Q: A tryptophan in a loop stands out at this site. What protein is it part of?

A: A class I SAM-dependent methyltransferase from Campylobacter concisus, possibly one domain of it. Every structure and outcome here is predicted, and no binding has been measured.

Q: These are the sequences, with a 70-residue minibinder as the first reference.

Target: MLEHAKQNAKQAGVDNINFIQKSWSDEEEVKDLPKHDIVIASRSLGLFDIKKLCKFAKKYVVMTSFLMDHPSLKDIWQDFLKGIKDENEAGLSDRRFGYNFIFNIAYDMGVNPNLKIIDTIFERDFASLEEAFSYFRFVGEIAPEKEEIYKENVKSYLTKTKSGFKFKRETRSYLIWWDVREMKFE

Binder: DDGDRLAVRYVNNRLIIYIDGVPRATIEIPNLPPGALKILIIDLDDKGVEFLVDVTIKDVDDSDVTVDVI

A model of the two together, with the target as the first chain:
Amino acid sequence: MLEHAKQNAKQAGVDNINFIQKSWSDEEEVKDLPKHDIVIASRSLGLFDIKKLCKFAKKYVVMTSFLMDHPSLKDIWQDFLKGIKDENEAGLSDRRFGYNFIFNIAYDMGVNPNLKIIDTIFERDFASLEEAFSYFRFVGEIAPEKEEIYKENVKSYLTKTKSGFKFKRETRSYLIWWDVREMKFE
Amino acid sequence: DDGDRLAVRYVNNRLIIYIDGVPRATIEIPNLPPGALKILIIDLDDKGVEFLVDVTIKDVDDSDVTVDVI
């Protein structure tokens, strides 16, 4: 959590880093935040309010997140629920809401975005199957009579290791950035 | 620990972005004025809670700042 990130900064011998437990989505919490030279948003934060990101940047905005490659991580979460829930409301593989969305909005605002596709890995280690089953319950509600279906679905994505089990997904991410000084809005 | 750990380094007019400790991208950011370079990182922790990191590189010539944010 935030304390872990503070410990990493201390270990590197850096004293010019300030960690702030604030919600970017909460306008009241960030209204007095000063502009920074560069704003970096990760994990789709700011995807639906790119103008807000730009308002807090003096020079560059950088955005990065996972690609909607098939199967995406979201498709896999939905596959954990196969045979348990209907499959169709996941918003899976909707390529309309990736970097193309960001590029079009930024370009319309007058900037010339740069794009790079990079390799990334999502992985988790578990000491036991039960630990993995517990971790992935964020995907949805699972009725007691469907528990074995869920567990089989999850197990199909796990690899046995010396110390337990691993979920590993090699995927790709986008990195998109632009110079906000090119913008044609305030 | 995971595949979305982000770090940044500023060296020789370049912002280097690391994911999982590996340099993945370099962004040219030339002609920064003397003084501090301020970087705001907006991210989620491993529980999905939003947080901000306010990074100040106190001397643009001293650009060896690494932030390990999940």
């Amino acid at each position: 959590m935030l304390e872990h990130a503070k410990q990493n900064a201390k270990q590197a011998g850096v004293d010019n880093i300030n960690f702030i437990q604030k919600s970017w989505s909460d306008e009241e919490e960030v209204k007095d935040l000063p502009k920074h030279d560069i704003v970096i948003a990760s994990r789709s934060l700011g995807l639906f309010d790119i103008k807000k990101l730009c308002k807090f940047a003096k020079k560059y905005v950088v955005m990065t997140s996972f690609l909607m490659d098939h199967p995406s991580l979201k498709d896999i979460w939905q596959d954990f629920l196969k045979g348990i829930k209907d499959e169709n409301e996941a918003g899976l593989s909707d390529r309309r809401f990736g970097y193309n969305f960001i590029f079009n909005i930024a370009y319309d605002m007058g900037v010339n975005p740069n794009l790079k596709i990079i390799d990334t890995i999502f992985e988790r280690d578990f000491a036991s199957l039960e630990e993995a089953f517990s971790y992935f319950r964020f995907v949805g509600e699972i009725a007691p009579e469907k528990e074995e279906i869920y567990k089989e679905n999850v197990k199909s994505y796990l690899t046995k290791t010396k110390s337990g089990f691993k979920f590993k997904r090699e995927t790709r991410s986008y990195l998109i950035w632009w110079d906000v000084r090119e913008m044609k809005f305030e | 620990d995971d595949g979305d750990r982000l770090a940044v380094r500023y060296v020789n007019n370049r912002l280097i972005i690391y994911i999982d400790g590996v340099p993945r991208a370099t962004i040219e950011i030339p002609n920064l004025p003397p003084g501090a370079l301020k970087i705001l990182i907006i991210d989620l922790d491993d529980k999905g809670v939003e947080f901000l990191v306010d990074v100040t590189i106190k001397d643009v010539d001293d650009s060896d700042v690494t932030v390990d944010v999940i």

How does the binder sit?

A: Its fourth strand pairs with target I38 to S42, and its fifth with target N16 to I20. Both reach that tryptophan, W24.

Q: The first round mutates the binder with I39H and L52W. What happens?

A: Computed binding drops sharply, and no reliable pose emerges. Binder I39 lay against target I38 and I40, and L52 against target K22 and W24. A polar ring or a bulky one may fit these spots poorly, but either could be responsible.

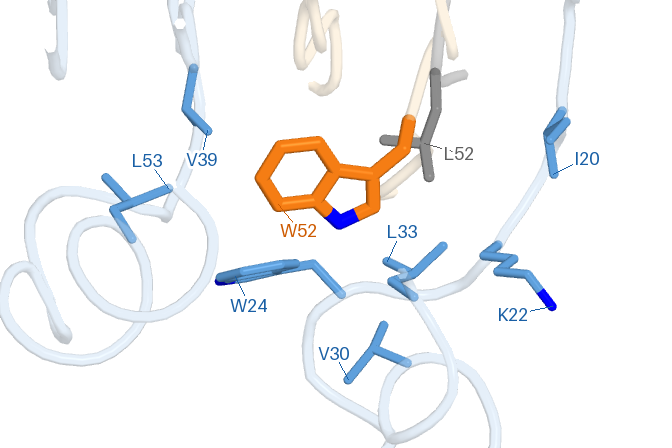
L52W near target K22 and W24, with the old side chain gray, the new orange and target residues blue. In every panel, a dashed line is a polar contact in that particular model; the discussion ignores those that don't recur across predictions.

Q: What about A25M with T56D?

A: The pair outperforms the reference in silico and replaces it. Alanine reached only target L175, while methionine also reaches V62 and W177, plausibly filling a hydrophobic hollow. Binder D56 keeps the backbone pairing with target N16.

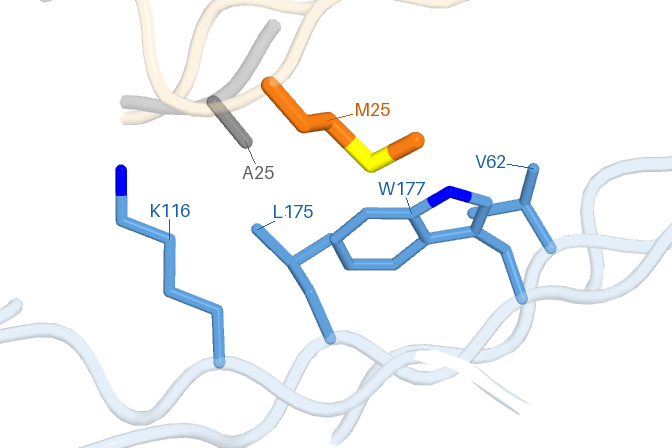
A25M beside target V62, L175 and W177.

Q: And L40M with D46P?

A: This scores far below the reference. Methionine keeps the leucine's contacts and adds target W24 and F56. Proline gives up the aspartate's hydrogen bond to target H4 and its contact with Y135, and may strain the binder's loop.

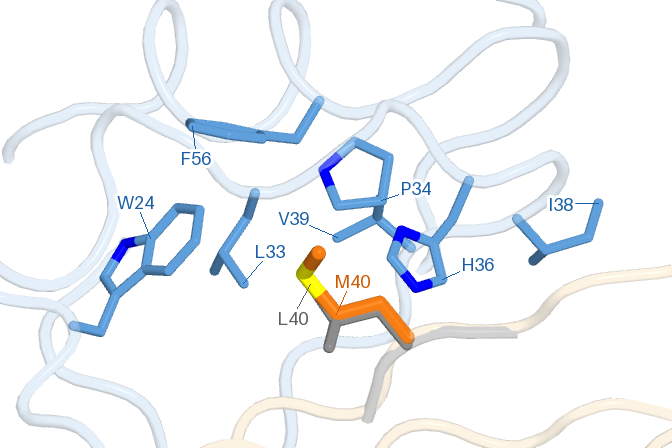
L40M among target W24, H36, V39 and F56.

Q: How do D4E and I29T fare?

A: They underperform badly in silico. Binder D4 had a salt bridge to target R43, backbone bonds to I121 and contact with F66; the longer glutamate only grazes R43. The smaller, more polar threonine loses isoleucine's hold on target I38 and K59.

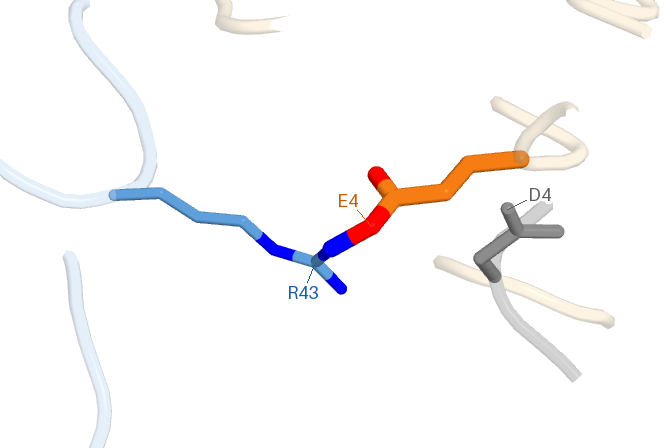
D4E near target R43, with the old binder overlaid on the new pose.

Q: Next come D1S and S63A.

A: Computed binding goes up, making this the reference. Binder residue 1, previously free, now brushes target E123 and D125, so removing its negative charge may ease repulsion. Residue 63 loses a faint touch on target V14, and binder D43 regains a salt bridge to target R43 lost with A25M and T56D.

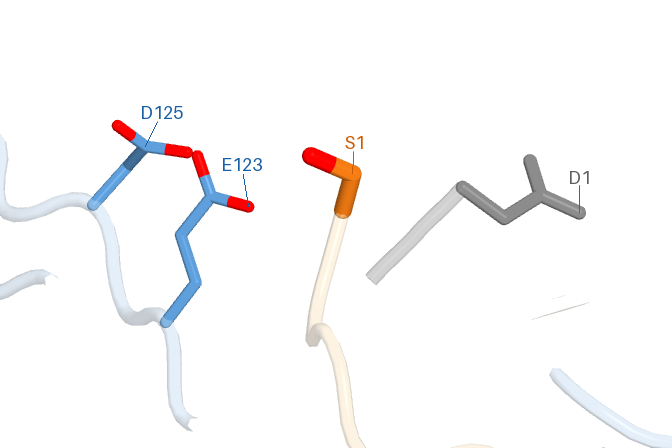
D1S near target E123 and D125, with the old binder overlaid on the new pose.

Q: What do E28P and D68H do?

A: The design scores below the reference. Binder D68 hydrogen-bonded to target N8 through the backbone, whereas histidine only skims A5 and N8. Residue 28 has no lasting contact either way, though proline could disturb its strand.

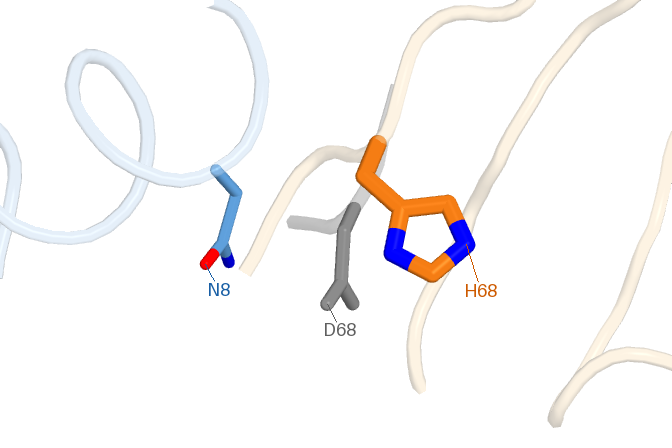
D68H beside target N8.

Q: And I39V with D43A?

A: Computed binding is essentially unchanged, so the reference stays. Valine still meets target I38 and I40. Alanine forfeits the salt bridge to target R43, which suggests that bridge is dispensable.

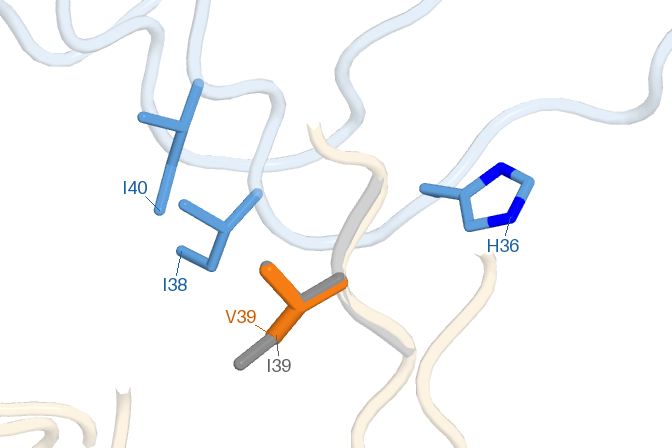
I39V beside target I38 and I40.

Q: What comes of L37K and D56H?

A: Computed binding goes down steeply. Leucine rested against target D37, which lysine hardly reaches despite its opposite charge. Histidine keeps the backbone pairing with target N16. Binder contacts with target V62 and L175 are lost elsewhere, but the cause remains unclear.

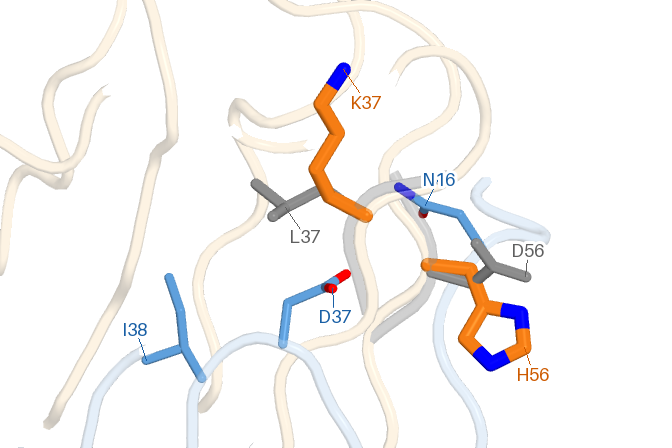
D56H and L37K near target N16, D37 and I38.

Q: Suppose S1D, D4E and D68T go in together.

A: The result scores well below the reference. Aspartate returns near target E123, and threonine loses the hydrogen bond to target N8. Binder E4 keeps the salt bridge to target R43 but loses the bridge to R124 and the backbone bonds to I121. Both designs with D4E suffer, hinting that side-chain length matters there.

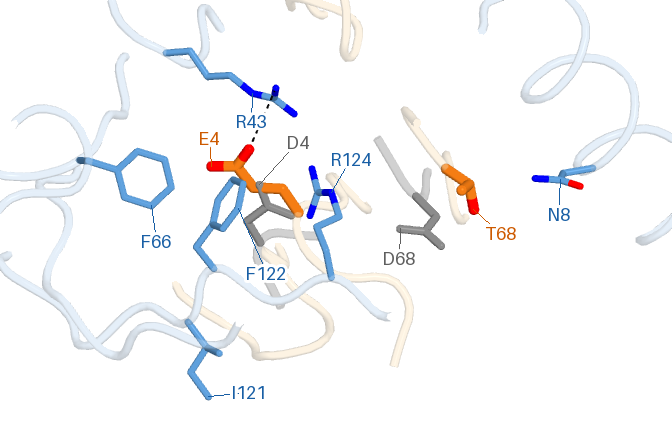
D4E and D68T with target N8, R43, I121 and R124.

Q: How about I27L, N31D and D68H?

A: This set scores above the reference and is carried forward. Leucine retains target Y60 and W177 and adds I38, perhaps because its branching fits better. Binder residue 31 stays clear of the target, while binder D46 gains a salt bridge to target R124. H68 again loses the bond to target N8; having appeared in both a loss and a gain, it has no clear effect of its own.

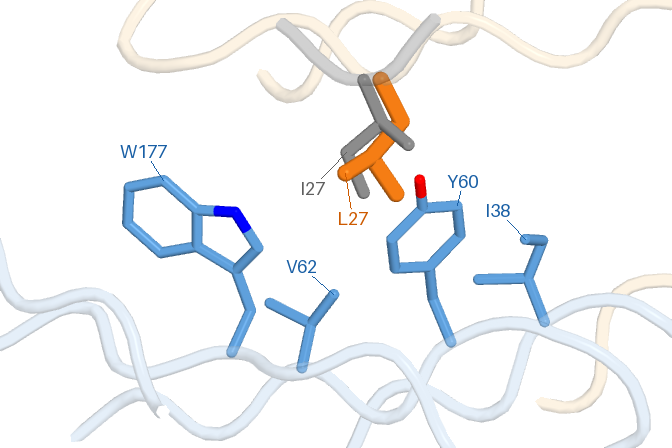
I27L among target I38, Y60 and W177.

Q: Then M25A, D56S and H68D?

A: In silico they underperform by a wide margin, and the pose shifts. Alanine keeps target W177 but loses V62 and L175, and serine loses the pairing with target N16. Binder D68 now hydrogen-bonds to target N18 and H36. The loss fits a need for bulk at binder position 25, without isolating it.

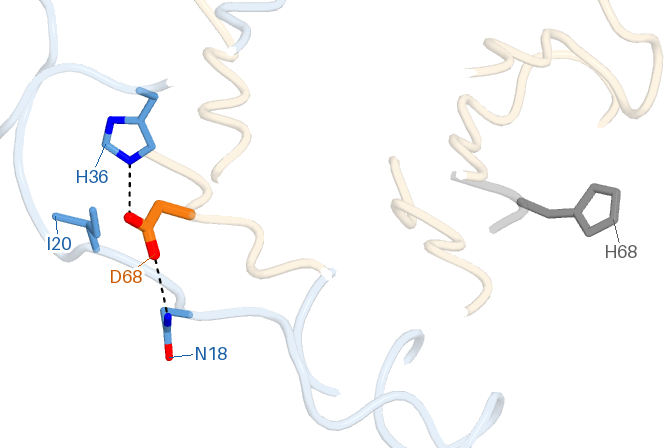
H68D near target N18, I20 and H36, with the old binder overlaid on the new pose.

Q: What happens with L6H and I39F?

A: Computed binding falls a long way. Histidine gains a hydrogen bond to target R43, where leucine only grazed S42, but phenylalanine keeps target I38 and loses I40. Given the histidine and valine results at binder position 39, a ring probably suits it less than a branched aliphatic group.

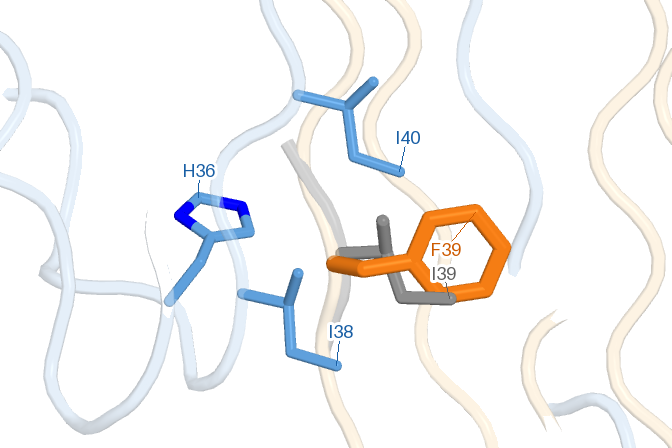
I39F beside target I38 and I40.

Q: And I19V with L40M?

A: That combination scores below the reference. The shorter valine holds target I118 but loses T64 and L175. Methionine adds target L33 and F56, yet both designs containing it do worse, so extra contacts need not mean a better fit.

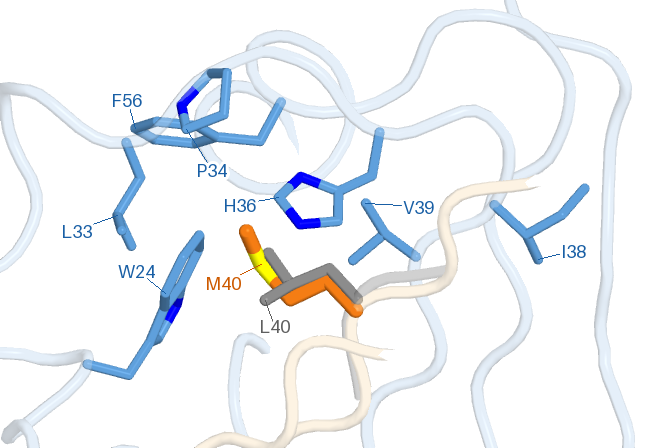
L40M among target W24, L33, V39 and F56.

Q: What is the effect of L27I and I70V?

A: Computed binding goes down. Isoleucine keeps target Y60 but loses I38 and W177, supporting the case for leucine. Binder residue 70 trades a slight touch on target R43 for contact with M1.

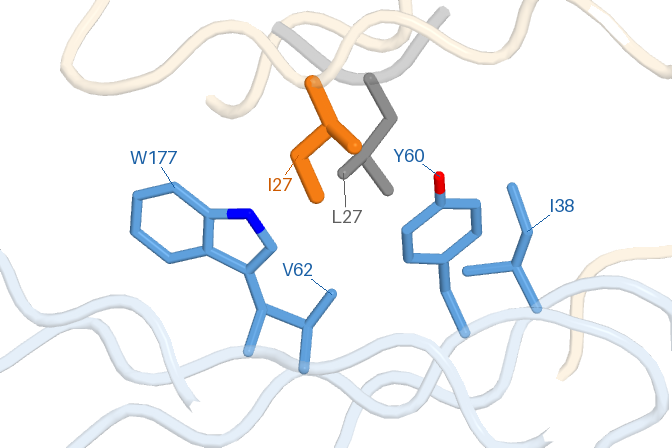
L27I among target I38, Y60 and W177.

Q: How do G3N and L32F compare?

A: They score about level with the reference, which is retained. Binder residue 3 moves from brushing target N8 to brushing E123 and R124. Phenylalanine loses leucine's faint contact with target D37 and K59. Both positions seem peripheral.

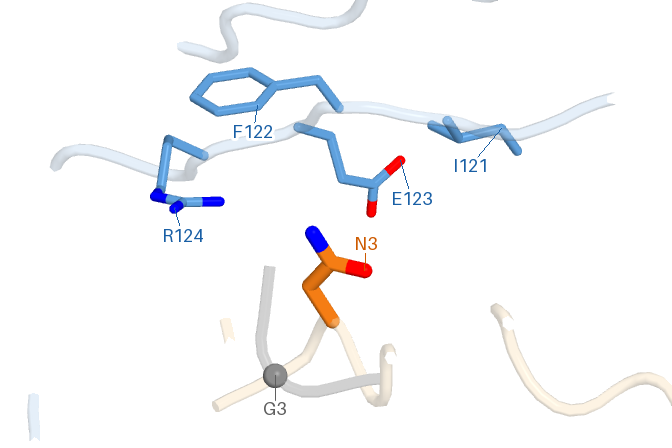
G3N near target E123 and R124, with the old binder overlaid on the new pose.

Q: What about I41M and E50R?

A: This pair scores far below the reference. Methionine still meets target I40, as isoleucine did. Binder E50 hydrogen-bonded to the target's S23 and S25 and to the backbone of W24 and S25. Arginine abandons those bonds for target S44 and the R43 backbone. The likely cost is losing a carboxylate suited to the loop's hydroxyl and amide groups.

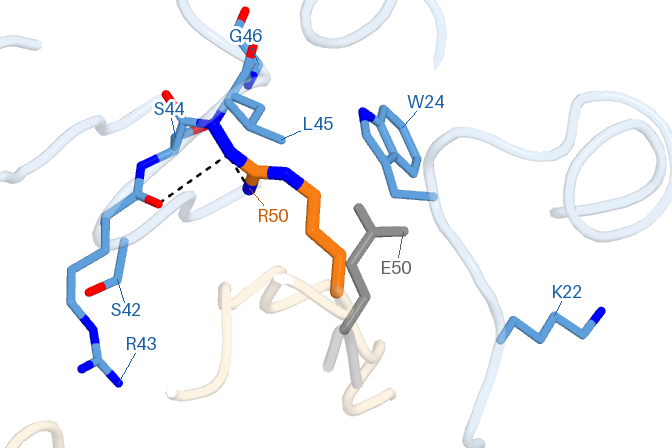
E50R near target W24, R43 and S44.

Q: And D43Y with D46W?

A: Computed binding holds roughly steady, and neither is kept. Tyrosine stays against target S42 but loses the hydrogen bond to it and the salt bridge to R43. Tryptophan exchanges target R124 and Y135 for F138. Aromatic contact may offset the lost charges.

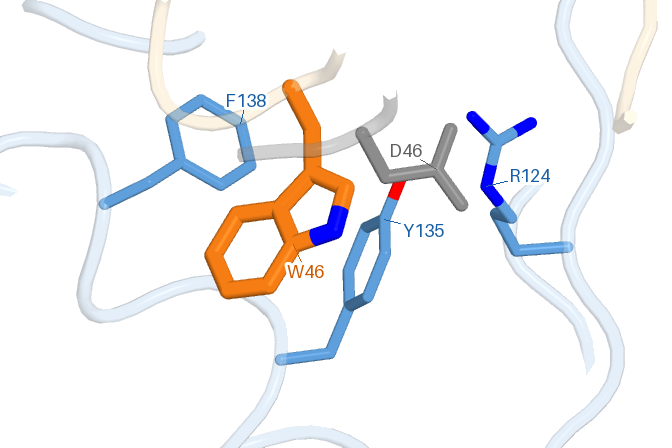
D46W near target R124, Y135 and F138.

Q: Which design is best overall?

A: The reference established by I27L, N31D and D68H, which also carries A25M, T56D, D1S and S63A. It scores far above the start, with a confidently predicted interface.

Final binder: SDGDRLAVRYVNNRLIIYIDGVPRMTLEIPDLPPGALKILIIDLDDKGVEFLVDVDIKDVDDADVTVHVI

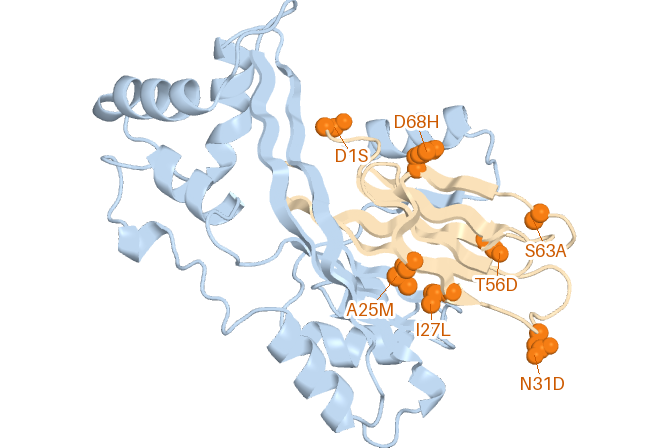
The final complex, with the target pale blue, the binder pale orange and side chains differing from the start as orange spheres.

Q: What does this target want from a binder?

A: The predictions favor backbone pairing along target I38 to S42 and N16 to I20, backed by well-fitted hydrophobic side chains. On the binder, that means methionine at 25 and leucine at 27 against the patch around target W177, isoleucine at 19 and 29, isoleucine or valine at 39, and leucine at 40 and 52 beside target W24. They also favor glutamate at binder position 50 for the target's S23 to S25 loop, aspartate at 4, and an uncharged side chain at 1.

Binder positions 3, 32 and 43 look tolerant, and 46 accepts tryptophan. The changes to avoid appear to be rings at 39, methionine at 40, glutamate at 4, arginine at 50, proline at 28 or 46, and smaller side chains at 19, 25 or 29. Because the mutations come in groups, each single preference remains an inference.